# Design review: a minibinder for a uracil-DNA glycosylase-like protein

Target, a uracil-DNA glycosylase-like domain-containing protein from Bacillota (possibly one domain of it): MDSCFEPVIWPEDKLPKEAVAYRECEVCTEKARIIWGEGNPKAPVVIILDNPGAREDKDGHEYVCGTRQTLQTALHQADLTPDDIYITYLLKCRPLRRYNKEEARAFSKSFLIQQIKTIQPQLLVCLGDTVVQAMFDDQEAHVKNLRGSWHVILGYPCIVSYHPLAVRRRPNLARQFREDWDMLRQRLSGC

Starting minibinder, 64 residues: GRSVPLDLDDPATRRAVREVDRELEELQRSGINAAAMVTFEDARGREYLLIAEPSGRYRLVRLN

Computed backbone of the complex, before any changes:
Amino acid sequence: MDSCFEPVIWPEDKLPKEAVAYRECEVCTEKARIIWGEGNPKAPVVIILDNPGAREDKDGHEYVCGTRQTLQTALHQADLTPDDIYITYLLKCRPLRRYNKEEARAFSKSFLIQQIKTIQPQLLVCLGDTVVQAMFDDQEAHVKNLRGSWHVILGYPCIVSYHPLAVRRRPNLARQFREDWDMLRQRLSGC
Amino acid sequence: GRSVPLDLDDPATRRAVREVDRELEELQRSGINAAAMVTFEDARGREYLLIAEPSGRYRLVRLN
Repeated sequence: MDSCFEPVIWPEDKLPKEAVAYRECEVCTEKARIIWGEGNPKAPVVIILDNPGAREDKDGHEYVCGTRQTLQTALHQADLTPDDIYITYLLKCRPLRRYNKEEARAFSKSFLIQQIKTIQPQLLVCLGDTVVQAMFDDQEAHVKNLRGSWHVILGYPCIVSYHPLAVRRRPNLARQFREDWDMLRQRLSGC
Repeated sequence: GRSVPLDLDDPATRRAVREVDRELEELQRSGINAAAMVTFEDARGREYLLIAEPSGRYRLVRLN
């Protein structure tokens, strides 16, 4: 029984110089908080989500969103520590309004590719259909068909799993979610 | 960031354009739908990010 584990907001990575250019993304308003990534920038594992979750409530108080709660609990259960993990996003801000998904994805993906090449992780994880479709360049790609196997993305071994919010909404996915993280843990140990 | 026009009389800019075009071609050969990017510095120490979009459009952004 591990009653001491609590999800927390991880340290944000520093914005690189090229983040100046990321502001040209029309999806991220002037007030939008750009989150380049969270956790260990030198981690062996990079996890890719669609966009940052909220870090504050309506009154400006910090809180741990459901995505972080579900993801960090699963990482902990699989013996993955914050030092093992860097979390980043296909879109580096929370979108406020409808946007041109194709242009925004292509623009943001270009920064993501350079970011991953800089980190040079051992392993990648793509979470959710949106990320999978972008990273596999396939609008018909779905987590349910791609999880459970190793893939190669940008030359790195990669697994696919459900977005943490999907797992929260559909508890029957919890077993598969856990299996996916165990699969990652086993591969990381063999390195 | 500031979008600025390409100065094709500048040798560093010309080298960056050749490099980013090669990177874009490599992405396209690999089936990756994304812009290519290179950073470069001119003779006066001004830093830039040059972006080549899949459409063929360039963007040049001053970084400092």

The target site is mostly helical, spanning Lys17 to Glu24 and Glu102 to Gln114, with loop residues Asp137 and Leu154. It mixes charged and polar side chains with the aromatic Phe107 and Phe111. The binder meets it with three strands and several loops. Structures and outcomes here are computed, not measured: each change is judged by how its modelled interface scores.

## E53M

Binder Glu53, on strand 2, has no steady target contact. Methionine here is predicted to be very helpful, and this candidate becomes the current lead. Met53 lies against target Glu103 and Phe107, probably covering part of the ring while removing a negative charge near another glutamate.

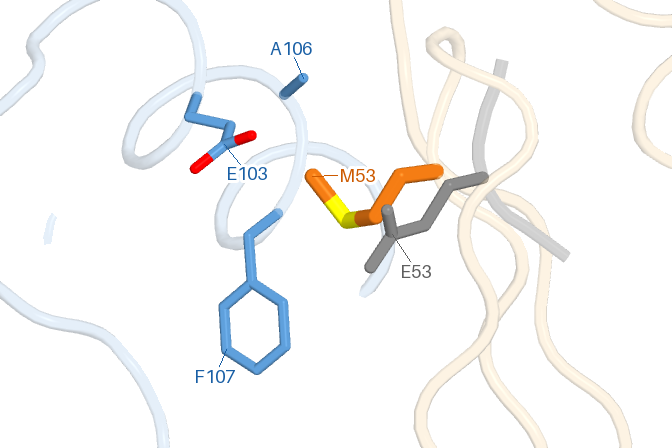
E53M with target Glu103, Ala106 and Phe107, showing the old side chain in gray, the new in orange and target residues in blue. Dashes in these pictures mark polar contacts in a single prediction; the text counts only contacts that most of the models share.

## S3K and A35L

In the lead's loops, Ser3 hydrogen-bonds to target Glu24, and Ala35 bonds backbone to backbone with target Ala106. The candidate is far inferior by the score and is dropped. Lys3 only grazes Glu24. Leu35 makes a backbone hydrogen bond to target Ser110 and leans on target Phe107, which binder Ile51 and Met53 no longer touch. Leucine may crowd them off the ring, though neither change is isolated.

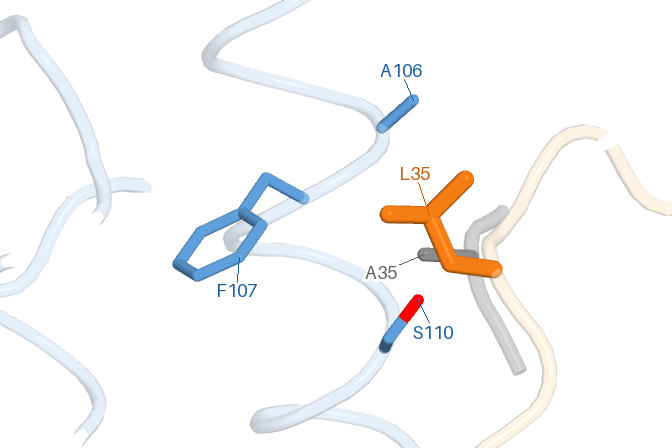
A35L with target Ala106, Phe107 and Ser110.

## R2S and P54W

Binder loop residues Arg2 and Pro54 rest against target Val20 and Ala106, respectively. The predicted effect is strongly negative, so the lead stands. Ser2 makes a backbone hydrogen bond to target Glu24, but Trp54 finds no steady partner, and binder Ala35 loses its bond to Ala106. Removing the rigid proline may loosen its loop.

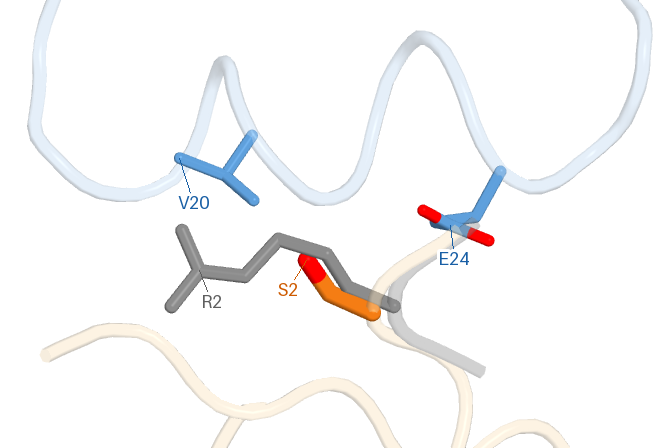
R2S with target Val20 and Glu24.

## A35S

This change adds a hydroxyl to binder Ala35, whose backbone bonds to target Ala106. A weaker binder is expected, and alanine stays. Ser35 keeps that bond and adds a backbone bond to target Ser110, but binder Arg2 and Ser3 lose hold of target Val20 and Glu24. The local contacts do not explain the decline.

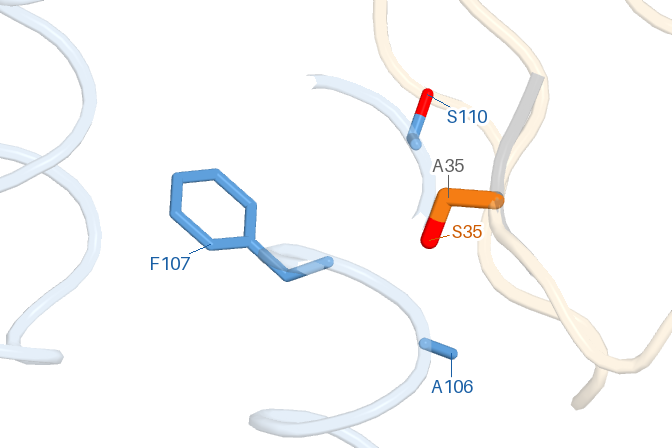
A35S with target Ala106, Phe107 and Ser110.

## L49V and I51K

On binder strand 2, Leu49 touches target Glu18 and Phe111, and Ile51 touches target Phe107. The pair is predicted to be very harmful and is discarded. The binder can no longer be placed reliably, so its new contacts are unknown. Shortening one hydrophobic side chain and charging the other plausibly undermines packing against the rings.

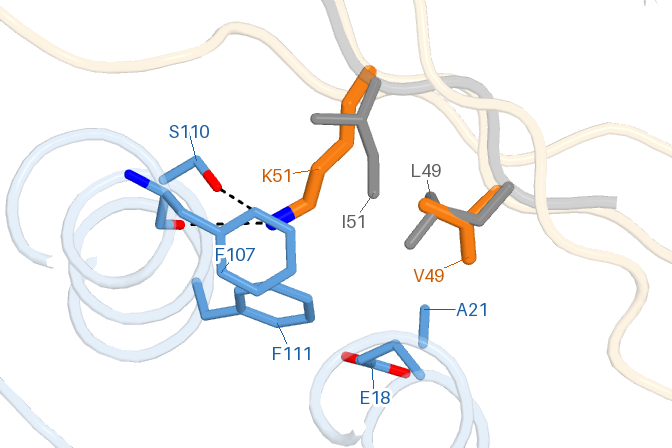
L49V and I51K with target Glu18, Phe107 and Phe111.

## R2M and A34W

In the binder's loops, Arg2 contacts target Val20 and Ala34 sits against target Lys109. This candidate is expected to be a much weaker binder, leaving the lead unchanged. No trustworthy binding arrangement emerges. Tryptophan may be too large for alanine's place, but R2M could also contribute.

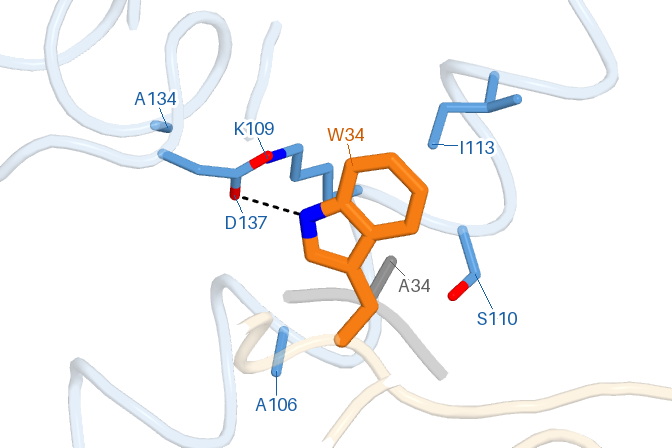
A34W with target Ala106, Lys109, Ser110, Ile113 and Asp137.

## I32N

Binder loop residue Ile32 just brushes target Lys109, Ile113, Asp137 and Leu154. Asparagine is predicted to be harmless but no real gain, so isoleucine stays. Asn32 hydrogen-bonds to Lys109, while binder Leu49 loses contact with target Glu18. The new bond may do little more than replace bonds to water.

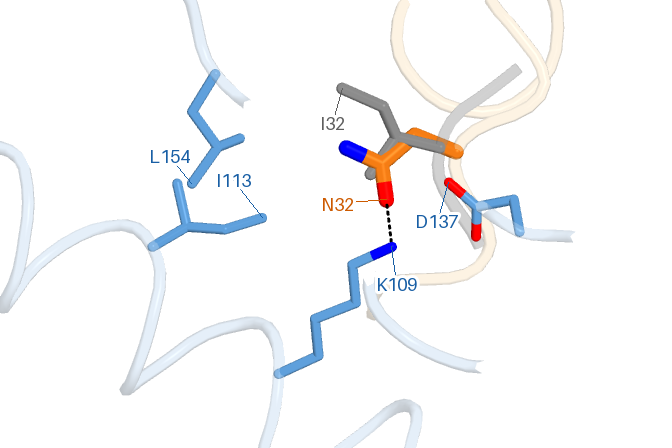
I32N with target Lys109, Ile113, Asp137 and Leu154.

## M37Q and L49R

Met37, on binder strand 1, lies against target Ser110 and Phe111, and binder Leu49 against target Glu18 and Phe111. The predicted effect is positive, and both changes join the current lead. Gln37 preserves methionine's packing and hydrogen-bonds to Ser110. Arg49 touches target Ala21 and hydrogen-bonds to target Gln114.

Binder Ile51 now reaches Phe111, and binder Val61 and Leu63 reach target Val20, although binder Ser3 loses its bond to target Glu24. Side chains that both pack and hydrogen-bond seem to suit this mixed surface, but the credit belongs to the pair.

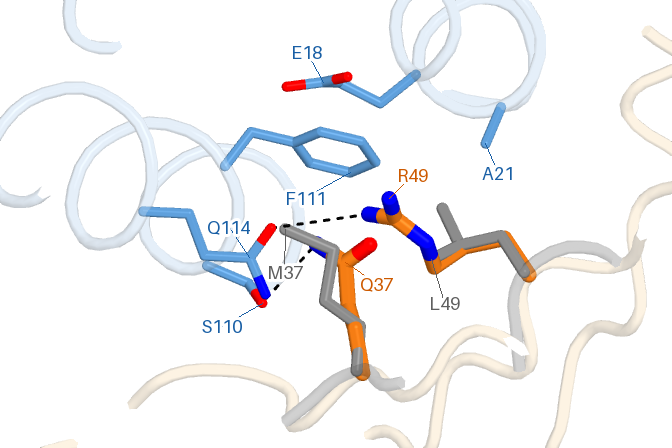
M37Q and L49R with target Glu18, Ala21, Ser110, Phe111 and Gln114.

## S3R and Q37H

Binder Ser3 now only skims target Glu24, while Gln37 engages target Ser110 and Phe111. By the score the candidate is inferior, and it is set aside. Arg3 rests on Glu24, and His37 touches and hydrogen-bonds to target Gln114. Binder Arg49 gains contact with target Glu18 and Phe111, but binder Ala35 loses a backbone bond to Ser110. Releasing that serine may outweigh the gains.

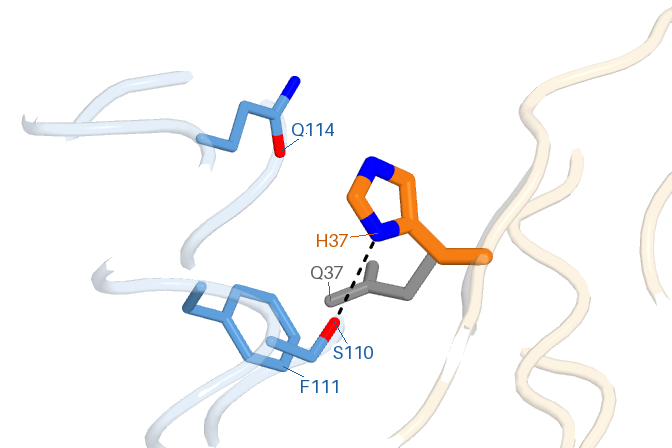
Q37H with target Ser110, Phe111 and Gln114.

## S3A and R49H

Binder Ser3 has marginal contact with target Glu24, and Arg49 meets target Ala21 and Gln114. The candidate is expected to be a stronger binder and becomes the current lead. Ala3 remains marginal. His49 gives up the Gln114 hydrogen bond and nestles among target Glu18, Ala21 and Phe111. A compact ring may fit better there, though S3A could share the credit.

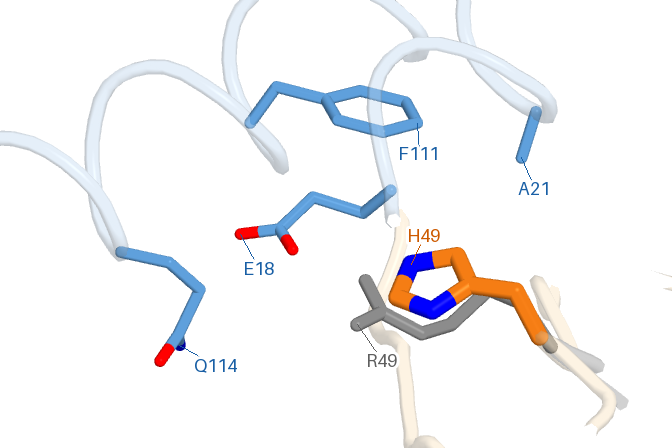
R49H with target Glu18, Ala21, Phe111 and Gln114.

## H49R and R59L

Binder His49 touches target Glu18, Ala21 and Phe111. On strand 3, Arg59 hydrogen-bonds to the target's Glu24 backbone, forms a salt bridge with its Glu103 and lies on its Phe107. The predicted effect is about neutral, and the lead is retained. Arg49 keeps only Ala21, and Leu59 contacts Glu24 and Phe107, while binder Val61 loses Glu24. Leucine's packing may compensate, but the contacts do not clearly explain the tie.

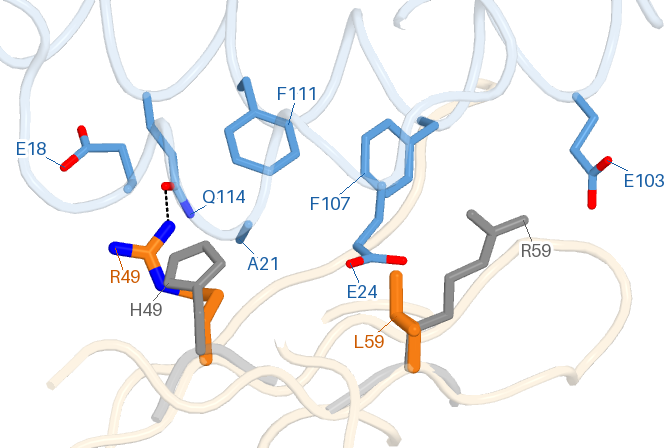
H49R and R59L with target Glu18, Ala21, Glu24, Glu103, Phe107 and Phe111.

## A34W and V61L

Binder Ala34 sits against target Lys109, and Val61, on strand 3, against target Val20, Ala21 and Glu24. Enlarging both is predicted to be very harmful, and neither change is kept. The binder's placement becomes uncertain. Both candidates carrying Trp34 behave this way, suggesting crowding, though that change is never tested alone.

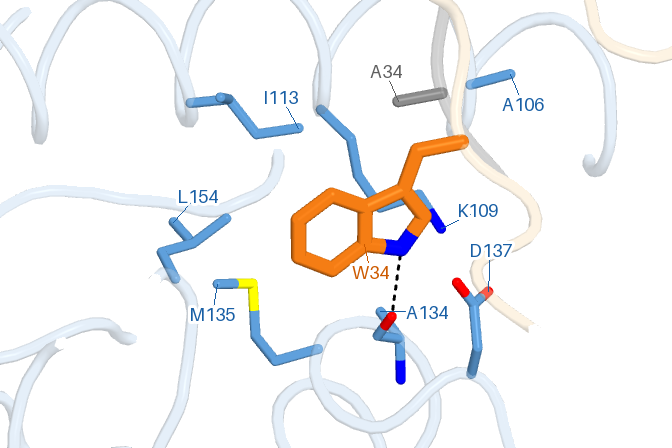
A34W with target Ala106, Lys109, Ile113, Asp137 and Leu154.

## Q37I and V61I

Binder Gln37 hydrogen-bonds to target Ser110 and also touches target Phe111 and Gln114. Binder Val61 contacts target Val20, Ala21 and Glu24. The result is inferior by the score, so the lead holds. Ile37 keeps the packing without the hydrogen bond, and Ile61 loses Val20. Binder Ala35 loses its Ser110 bond, and binder Arg59 its salt bridge to target Glu103. These polar losses may explain the decline.

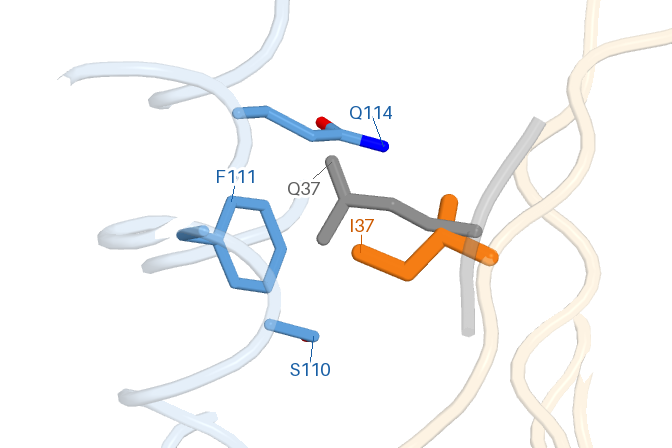
Q37I with target Ser110, Phe111 and Gln114.

## Q37M and R59L

Binder Gln37 bonds to target Ser110, while Arg59 engages target Glu24, Glu103 and Phe107. The candidate is expected to be a weaker binder and is not kept. Met37 and Leu59 maintain packing but lack the polar bonds, and binder Ala35 again releases Ser110. Since R59L also appears in a neutral pair, losing glutamine is the likelier cause, though unproven.

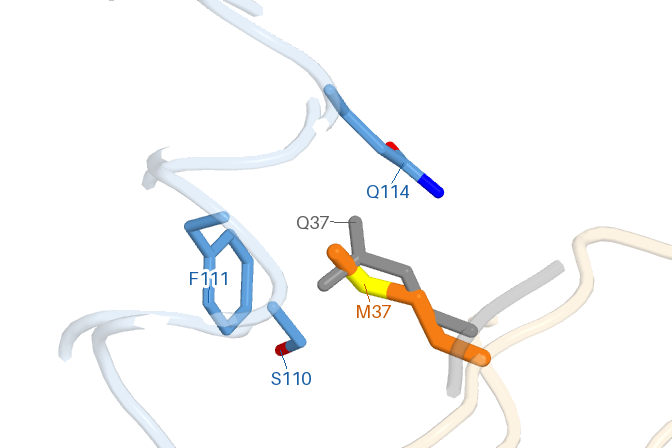
Q37M with target Ser110, Phe111 and Gln114.

## Q37F

Only binder Gln37 changes, at its contact with target Ser110, Phe111 and Gln114. The predicted effect is negative, and glutamine stays. Phe37 touches Ser110 and Gln114, but neither it nor binder Ala35 hydrogen-bonds to Ser110. Binder His49 loses target Glu18, and binder Ile51 loses Phe111. The ring cannot replace the amide's bonding and probably displaces its neighbours.

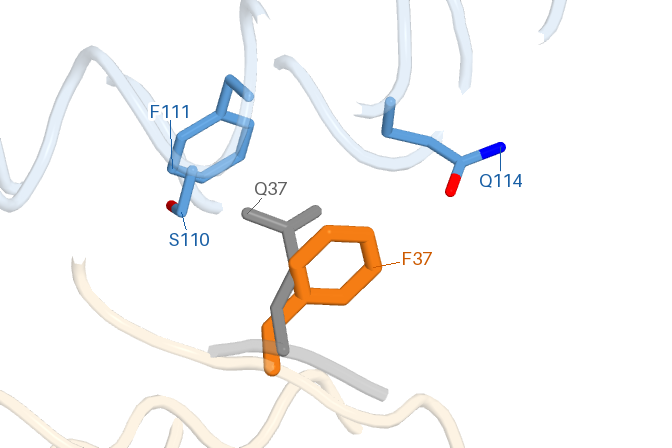
Q37F with target Ser110, Phe111 and Gln114.

## I32L and E47Y

Binder Ile32 lightly touches target Lys109, Ile113, Asp137 and Leu154, while Glu47, on strand 2, forms a salt bridge with target Lys17. The score rates this candidate far inferior, and it is dropped. Leu32 remains peripheral, and Tyr47 has no steady contact. Binder Asn33 and Gln37 gain hydrogen bonds, but binder Arg59 and Leu63 lose target Phe107 and Lys17, respectively. Losing the charge pair is a plausible main cause.

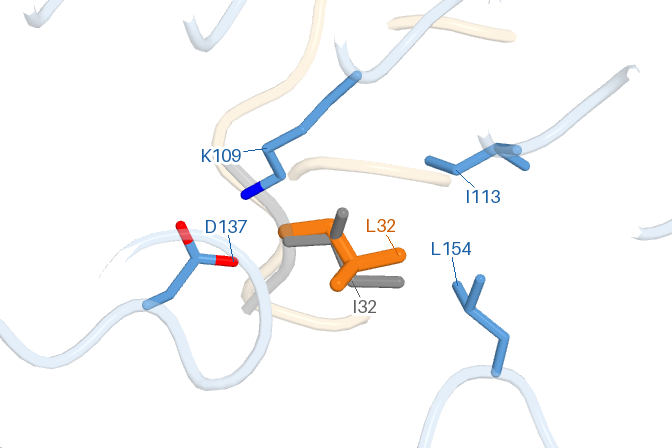
I32L with target Lys109, Ile113, Asp137 and Leu154.

## The final design

The best design overall carries S3A, M37Q, L49H and E53M: GRAVPLDLDDPATRRAVREVDRELEELQRSGINAAAQVTFEDARGREYHLIAMPSGRYRLVRLN

It is far superior to the start by the score, and its interface is predicted with confidence.

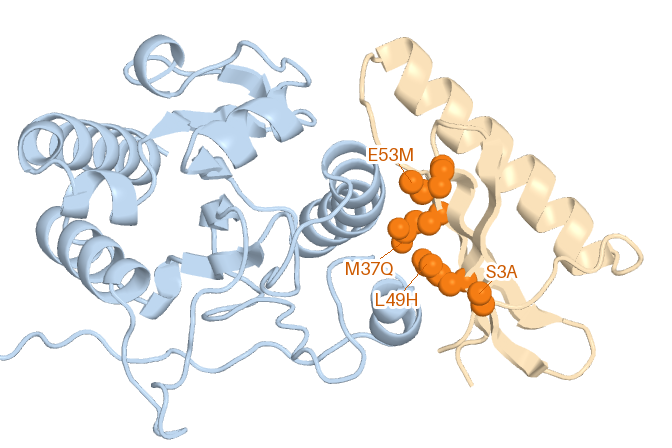
The final complex, with the target pale blue, the binder pale orange and side chains that differ from the start as orange spheres.

## What this target wants

The predictions favor hydrophobic cover for target Phe107 and Phe111, supplied by binder Ile51 and Met53; E53M is the only gain traced to a single change. Nearby they favor polar side chains that also pack. Binder Gln37 hydrogen-bonds to target Ser110, and every candidate replacing it scores worse. Binder His49 fits among target Glu18, Ala21 and Phe111, although arginine remains plausible there.

Binder Val61 and Leu63 add hydrophobic packing around target Val20. Binder Glu47 and Arg59 pair with target Lys17 and Glu103, with Arg59 appearing more replaceable. The binder loop from Asn33 to Ala35 contributes mainly backbone hydrogen bonds and does best, among the variants tried, with alanines at 34 and 35.

The predictions disfavor enlarging those alanines or making binder position 37 nonpolar. With less certainty, because the changes come in pairs, they also argue against lysine at 51 with valine at 49, and against trading Glu47 or Pro54 for a large aromatic residue.